# A helical minibinder against a DUF2203 family protein

We start with a 92-residue minibinder that rests its first and fourth helices against a DUF2203 family protein from Actinomycetota. All the structures and binding effects we discuss are a model's plausible guesses, and none has been measured.

The target, possibly one domain of that protein: MDEFTLDEARALMPELRERAAIIVRLRADLAELSHALRVGRSGGGGVAEAKALEAHLEEALSWFGARGIEVKGIAPLLLDFPARLDGESVRLCWLEGDVQLAWYHRTDLGFPGRRPLPN

The starting design: SDHEILKFSPEEVEFMAREFSERMAHELPDPLSPKQTRELERDLLKEFGNGEVTVFGVKKLVRKKFGALSPHIKMIIRLFLREFKKYVEKNQ

Backbone model:
């Protein structure tokens, strides 16, 4: 997977946000159904519906990997774009709820080292 | 759970307190001054110096110093500690 420039990663934001919204919705639906199954409130076929939701979630997540975007977690959705700033290996970092791609961290430290991008 | 005890060495707690405080300086609705950032770092070291850290404890400390926590800040704290634990385990 190739490294992104900041401009390349930011150009993906409109479609990334659409995909993220789908994942958030699927995750919520799956959590609700899983709870219903655990407490016996699901009708027949609830396991099949859960499997379908899981398949949709996997398909939605595959969009990121196909483009070299790393999925670091899904609850919350946490995405890393391999990149380089001033010769240093970094990740441009997008967390569920971020308005724009405005954060990065060193590749070795990860999310705890997340800092604002200069612009 | 937020009450799960995360165990860190003394050196790891020092690193966590520094990184967390610098992170909160950018994440809180009112940016922290350098003085407030160092105070948060010191308070974290004081509270968690025995190496036993919980998400609940960190949330409580931040809430006590800076007021009610938005859902976003609660998520940031939880995610920070989860990812920091992964980071230190990788370096063992």
């Amino acid at each position: 997977m190739d490294e992104f420039t900041l401009d390349e990663a930011r150009a993906l934001m409109p479609e990334l946000r659409e995909r993220a919204a789908i994942i958030v919705r699927l995750r919520a639906d799956l959590a609700e159904l899983s709870h219903a199954l655990r407490v016996g409130r699901s009708g027949g076929g609830g396991v099949a519906e859960a499997k379908a939701l899981e398949a949709h979630l996997e398909e939605a997540l595959s969009w990121f990997g196909a483009r070299g975007i790393e999925v670091k977690g899904i609850a919350p959705l946490l995405l890393d774009f391999p990149a380089r700033l001033d010769g240093e290996s970094v990740r441009l970092c997008w967390l569920e709820g971020d308005v724009q791609l405005a954060w990065y961290h060193r590749t070795d430290l990860g999310f705890p080292g997340r800092r604002p991008l200069p612009n | 759970s937020d009450h799960e005890i995360l165990k860190f060495s003394p050196e790891e707690v020092e690193f966590m307190a520094r990184e967390f405080s610098e992170r909160m300086a950018h994440e809180l609705p009112d940016p922290l001054s350098p003085k407030q950032t160092r105070e948060l770092e010191r308070d974290l070291l004081k509270e968690f110096g025995n190496g036993e850290v919980t998400v609940f404890g960190v949330k409580k400390l931040v809430r006590k110093k800076f007021g009610a926590l938005s859902p976003h800040i609660k998520m940031i704290i939880r995610l920070f500690l989860r990812e920091f634990k992964k980071y230190v385990e990788k370096n063992q």

From helix 1, the binder's H26 and E27 lie against the target's W103, while E19 and E27 form salt bridges with the target's R115 and R114. From helix 4, M75 and L79 cover the target's P76 and L95, and L79, F80, E83 and F84 gather around its F111–P112 loop. Each variant carries substitutions in the binder and is compared with the parent sequence, meaning the best design so far.

## E27K/L79Y

Variant E27K/L79Y has far lower predicted affinity than the parent sequence. Lysine puts a positive charge where glutamate paired with the target's R114, and tyrosine adds bulk where leucine met the target's P76, L95 and F111. No reliable binding pose emerges, and either substitution could be responsible.

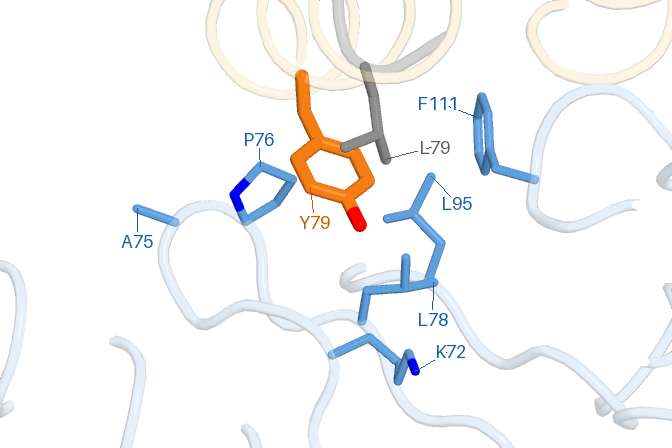
L79Y near the target's P76, L95 and F111, with the old side chain gray, the new one orange and target residues blue. Each close-up shows one of several predicted models, with close polar atoms joined by dashes; the text goes by what most predictions agree on, which may be fewer bonds.

## F15A

The F15A variant is probably about as good a binder as the parent sequence. Alanine gives up the helix 1 ring's contact with the target's L109. Elsewhere, the binder's E83 leaves the target's F111, while H72 reaches its L95 and E96. The ring looks dispensable, though these shifts may mask a cost.

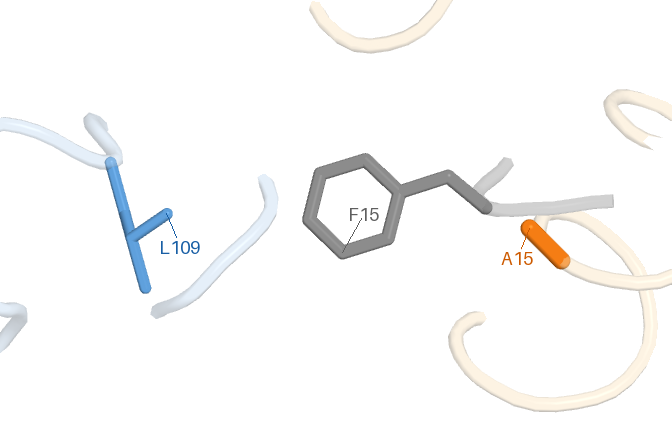
F15A beside the target's L109.

## L79P

In silico, the affinity of L79P falls steeply, and the model cannot settle on a pose. Proline lacks leucine's reach toward the target's P76, L95 and F111. It also has no backbone amide hydrogen, so it may distort helix 4.

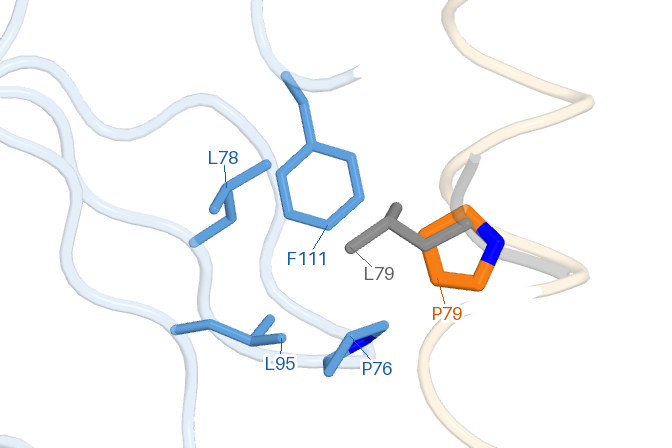
L79P laid onto the parent's pose, with the target's P76, L78, L95 and F111.

## E83D

The E83D interface is likely much worse than the parent's, and its placement is uncertain. Glutamate lies against the target's F111 and P112. Aspartate keeps the charge but is one methylene shorter and less suited to a helix, so length or helix stability may matter here.

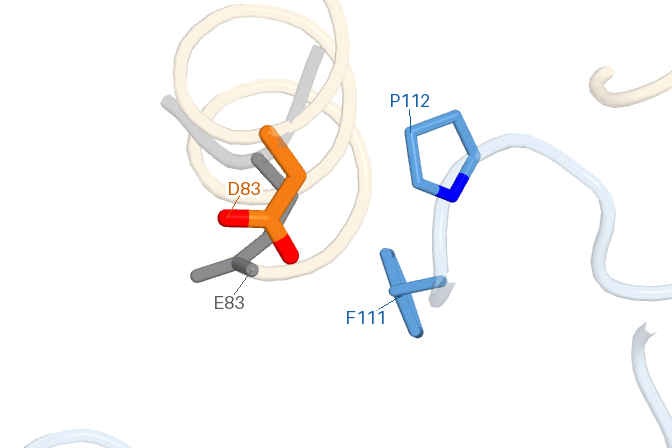
E83D next to the target's F111 and P112.

## L79I

With L79I, the binder may well hold the target far less tightly, and again we get no dependable pose. Isoleucine is as hydrophobic as leucine but branches closer to the backbone. The patch formed by the target's P76, L95 and F111 thus seems sensitive to shape.

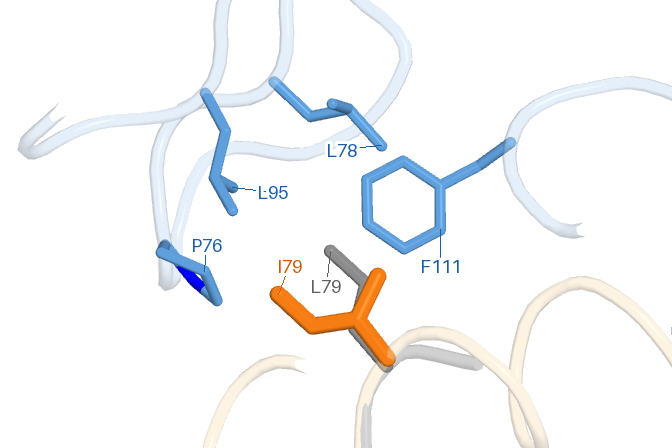
L79I among the target's P76, L78, L95 and F111.

## L79E

For L79E, predicted affinity is far below the parent's. We have no trustworthy complex to inspect, but a carboxylate on leucine's nonpolar patch would have to shed water with no obvious partner to compensate.

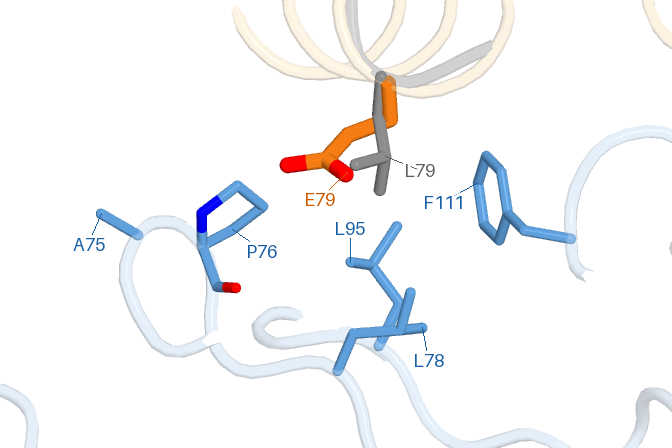
L79E superposed on the parent's pose, near the target's P76, L78, L95 and F111.

## E27D

Against the parent sequence, E27D is probably a much weaker binder, with no convincing docked arrangement. Glutamate both rests on the target's W103 and pairs with its R114. The charge is unchanged, so perhaps the shorter side chain cannot do both jobs.

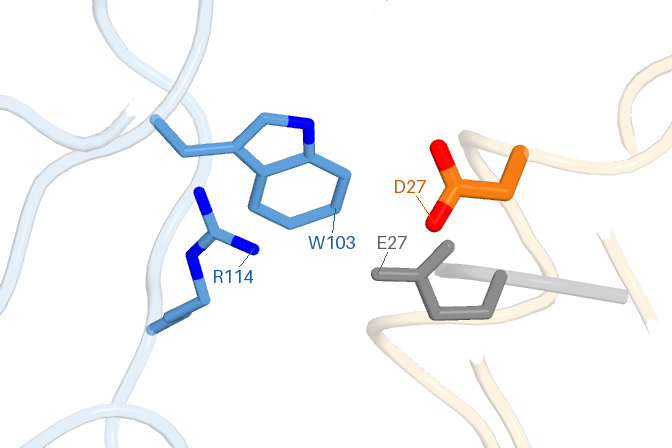
E27D with the target's W103 and R114.

## F80Y

The computed affinity of F80Y drops sharply, and the pose becomes unreliable. In the parent, this helix 4 phenylalanine sits against the target's P112. Tyrosine adds only a hydroxyl, which may find no room or no hydrogen-bonding partner.

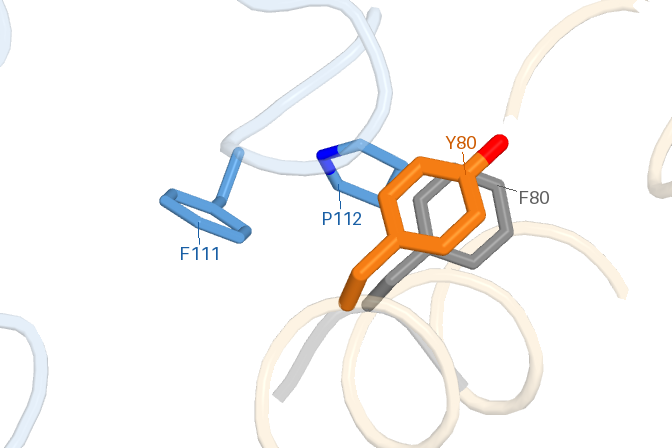
F80Y by the target's F111 and P112.

## F15Y

The F15Y interface is likely on a level with the parent's. Here the added hydroxyl is accommodated: the residue trades contact with the target's L109 for a hydrogen bond to its R106, while the binder's L79 slips off the target's L95. As with alanine, we keep the starting design.

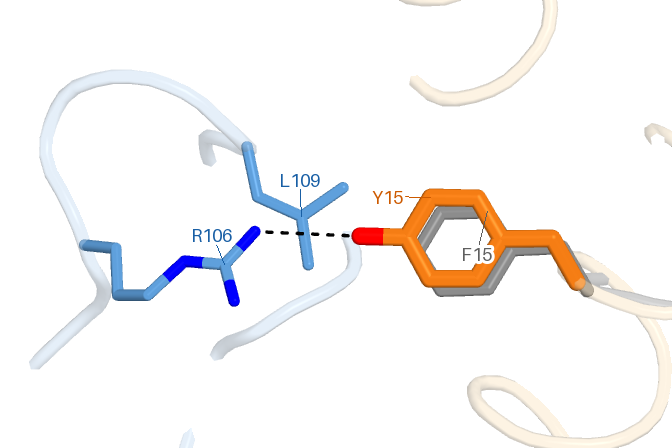
F15Y with the target's R106 and L109.

## H72R

With H72R, the binder is predicted to grip the target far more tightly. The histidine in helix 4 had no lasting contact. Arginine forms a salt bridge with the target's D98, hydrogen-bonds to the backbone of its E96 and lies against its G97. A long, positive side chain suits this acidic loop, apparently enough to outweigh the target's R114 nearby. This variant becomes the parent sequence.

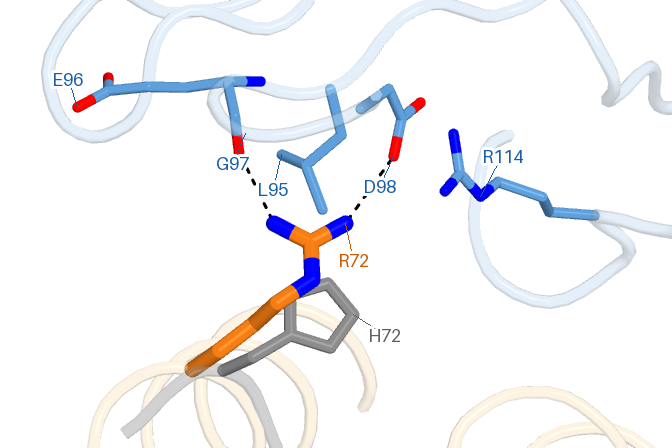
H72R at the target's E96, G97 and D98, with L95 and R114.

## L79Y/E83D

Variant L79Y/E83D has much lower modelled affinity than the new parent. Leucine in this parent touches only the target's F111; tyrosine adds its P76, L78 and L95, plus a hydrogen bond to the P76 backbone. Aspartate still meets the target's F111 and P112, while the binder's R72 loses its contact with G97. The contacts do not explain so large a decline. E83D was costly alone earlier, so we cannot single out the tyrosine.

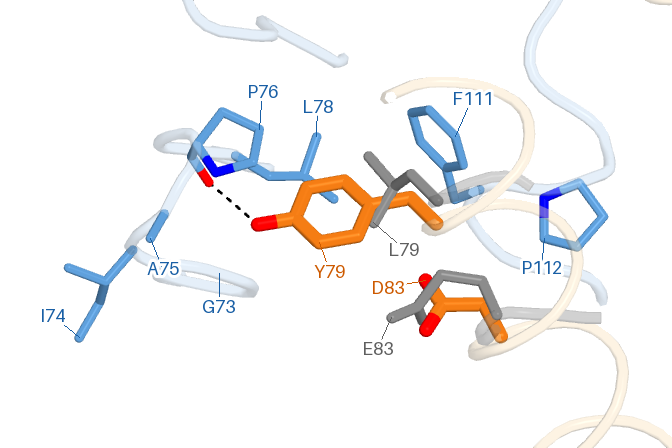
L79Y/E83D near the target's P76, L78, F111 and P112.

## R72Q

Compared with the parent sequence, R72Q is probably a far weaker binder. Glutamine only grazes the target's G97 and D98, and both the salt bridge and the backbone hydrogen bond disappear. Together with the histidine result, this suggests that the loop needs arginine's charge and reach, beyond mere polarity.

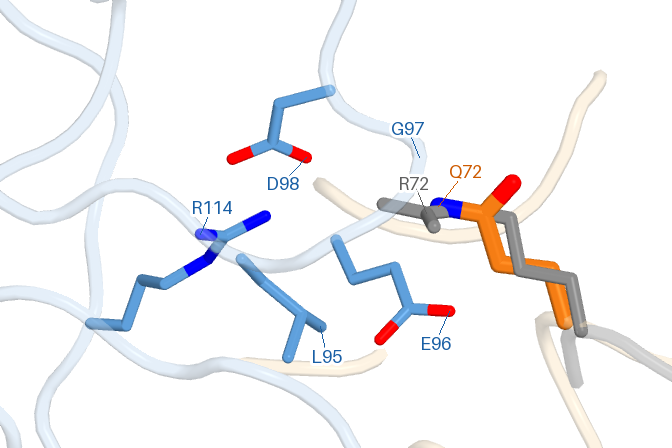
R72Q facing the target's E96, G97 and D98.

## E19R

In silico, E19R loses a great deal of affinity. Glutamate on helix 1 touched the target's L109 and paired with its R115. Arginine lies instead along the target's P112 and G113, bringing a positive charge close to R115. Repulsion is a reasonable explanation.

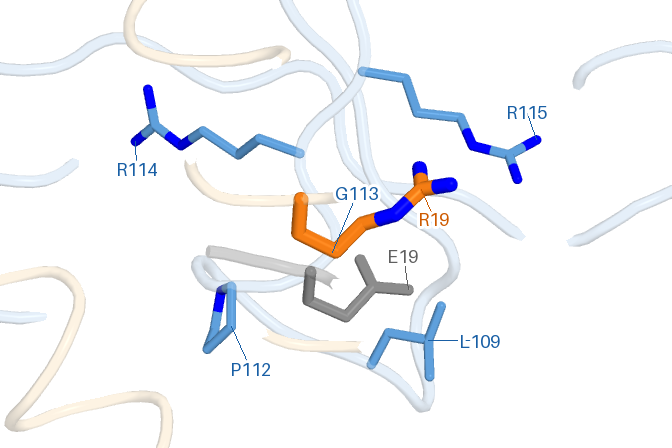
E19R with the target's L109, P112, G113 and R115.

## L79R/F80Y

The L79R/F80Y interface is likely far worse than the parent's, and no pose can be trusted. A charge replaces the leucine on the target's F111, and a hydroxyl joins the ring on its P112. F80Y already fared badly alone, so the arginine's share is unknown.

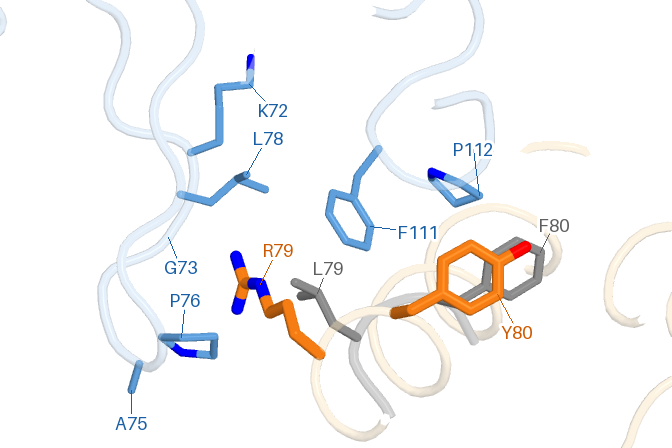
L79R/F80Y around the target's P76, L78, F111 and P112.

## E19I/L81F

With E19I/L81F, the binder may well bind the target more strongly. Isoleucine gives up the target's L109 and the R115 salt bridge, and settles against its P112. Position 81, in helix 4, has no persistent target contact as either leucine or phenylalanine. The salt bridge therefore seems expendable, but we cannot divide the credit, since F81 could act through the binder's fold. Both substitutions enter the parent sequence.

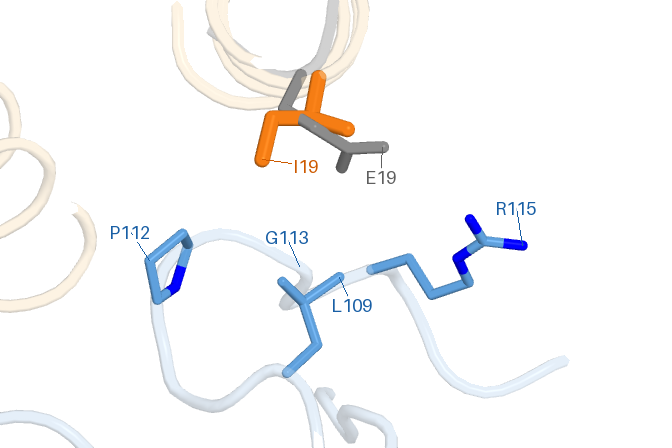
E19I with the target's L109, P112, G113 and R115.

## R23Q

Variant R23Q has higher predicted affinity than its parent. Arginine on helix 1 hydrogen-bonded to the backbone of the target's F111, P112 and R114, but also held its charge near R114. Glutamine merely brushes this loop. Meanwhile, the binder's I19 gains a backbone hydrogen bond with the target's R115, E22 forms a salt bridge with that same arginine, and I76 reaches the target's L95. Removing the repulsion plausibly lets the surfaces settle together. We carry R23Q forward.

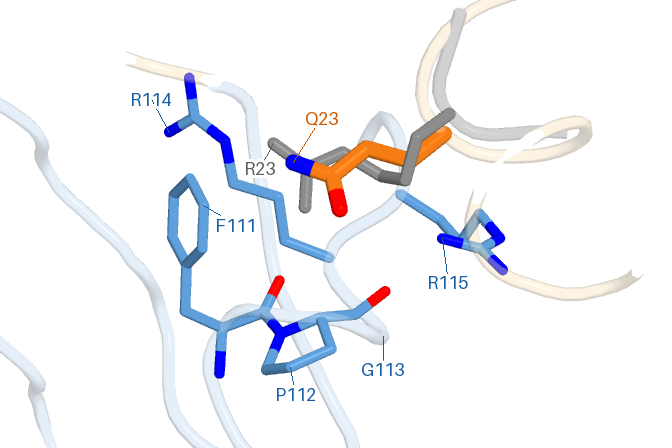
R23Q along the target's loop from F111 to R115.

## E27W

Relative to the parent sequence, E27W is probably the weaker binder. Tryptophan lies against the target's W103 and R114 but cannot form the salt bridge. The binder's Q23 and R82 gain hydrogen bonds to the target's backbone, while I19 loses its bond with R115 and I76 leaves the target's F111. Taken with aspartate, this suggests that position 27 needs both negative charge and length.

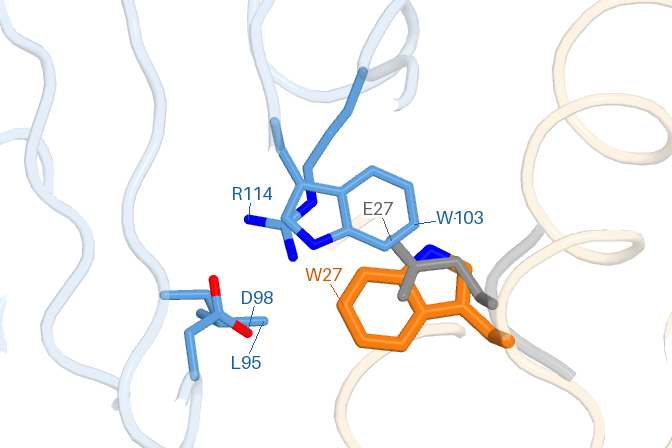
E27W near the target's W103 and R114.

## Q23M

The computed affinity of Q23M is on par with the parent's. Methionine makes fuller contact than glutamine with the target's F111, P112 and R114, while the binder's I76 loses touch with F111. Two different neutral residues do equally well, which supports the idea that shedding the positive charge is what helped. The parent keeps glutamine.

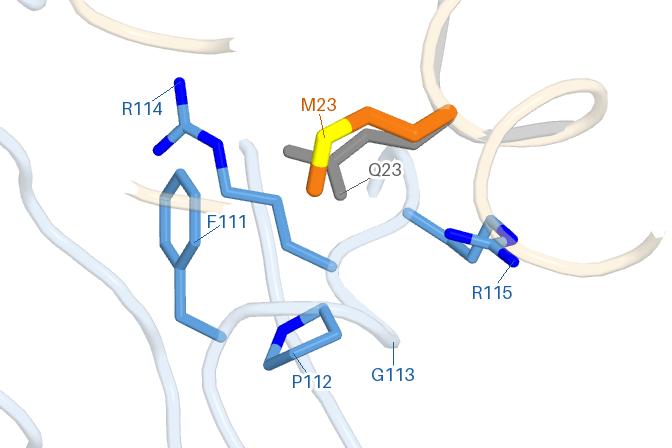
Q23M beside the target's F111, P112 and R114.

## What this target wants from a binder

The best design carries E19I/R23Q/H72R/L81F and is predicted to bind far better than the start, with a confidently modelled interface.

Its sequence: SDHEILKFSPEEVEFMARIFSEQMAHELPDPLSPKQTRELERDLLKEFGNGEVTVFGVKKLVRKKFGALSPRIKMIIRLFFREFKKYVEKNQ

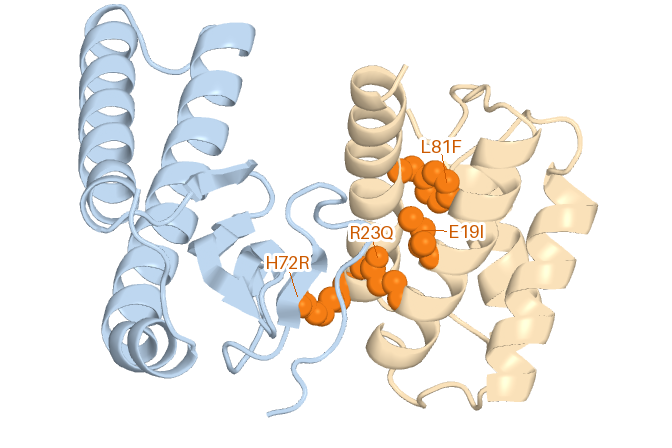
The final complex, with the target pale blue, the binder pale orange and the side chains changed from the start as orange spheres.

The predictions favor a closely fitted, largely nonpolar face on helix 4. The binder's M75, I76 and L79 cover the target's P76, L78, L95 and F111, while F80, E83 and F84 surround its P112. They favor keeping leucine at 79, phenylalanine at 80 and glutamate at 83, where even conservative replacements are costly.

Around that face, they favor well-placed charges: arginine at binder position 72 for the target's D98 and E96 backbone, and glutamate at 27 for its R114 and W103. The binder's E22 also pairs with the target's R115, H26 rests on its W103 and P116, and Y87 on its D108 and L109, though these positions go untested.

Facing the target's R114 and R115, the predictions favor neutral side chains: glutamine or methionine at 23, and isoleucine at 19, tested only together with L81F. Position 15 is tolerant. They argue against positive charge at 19 or 23, shortened acids at 27 or 83, and proline, beta branching or an acid at 79.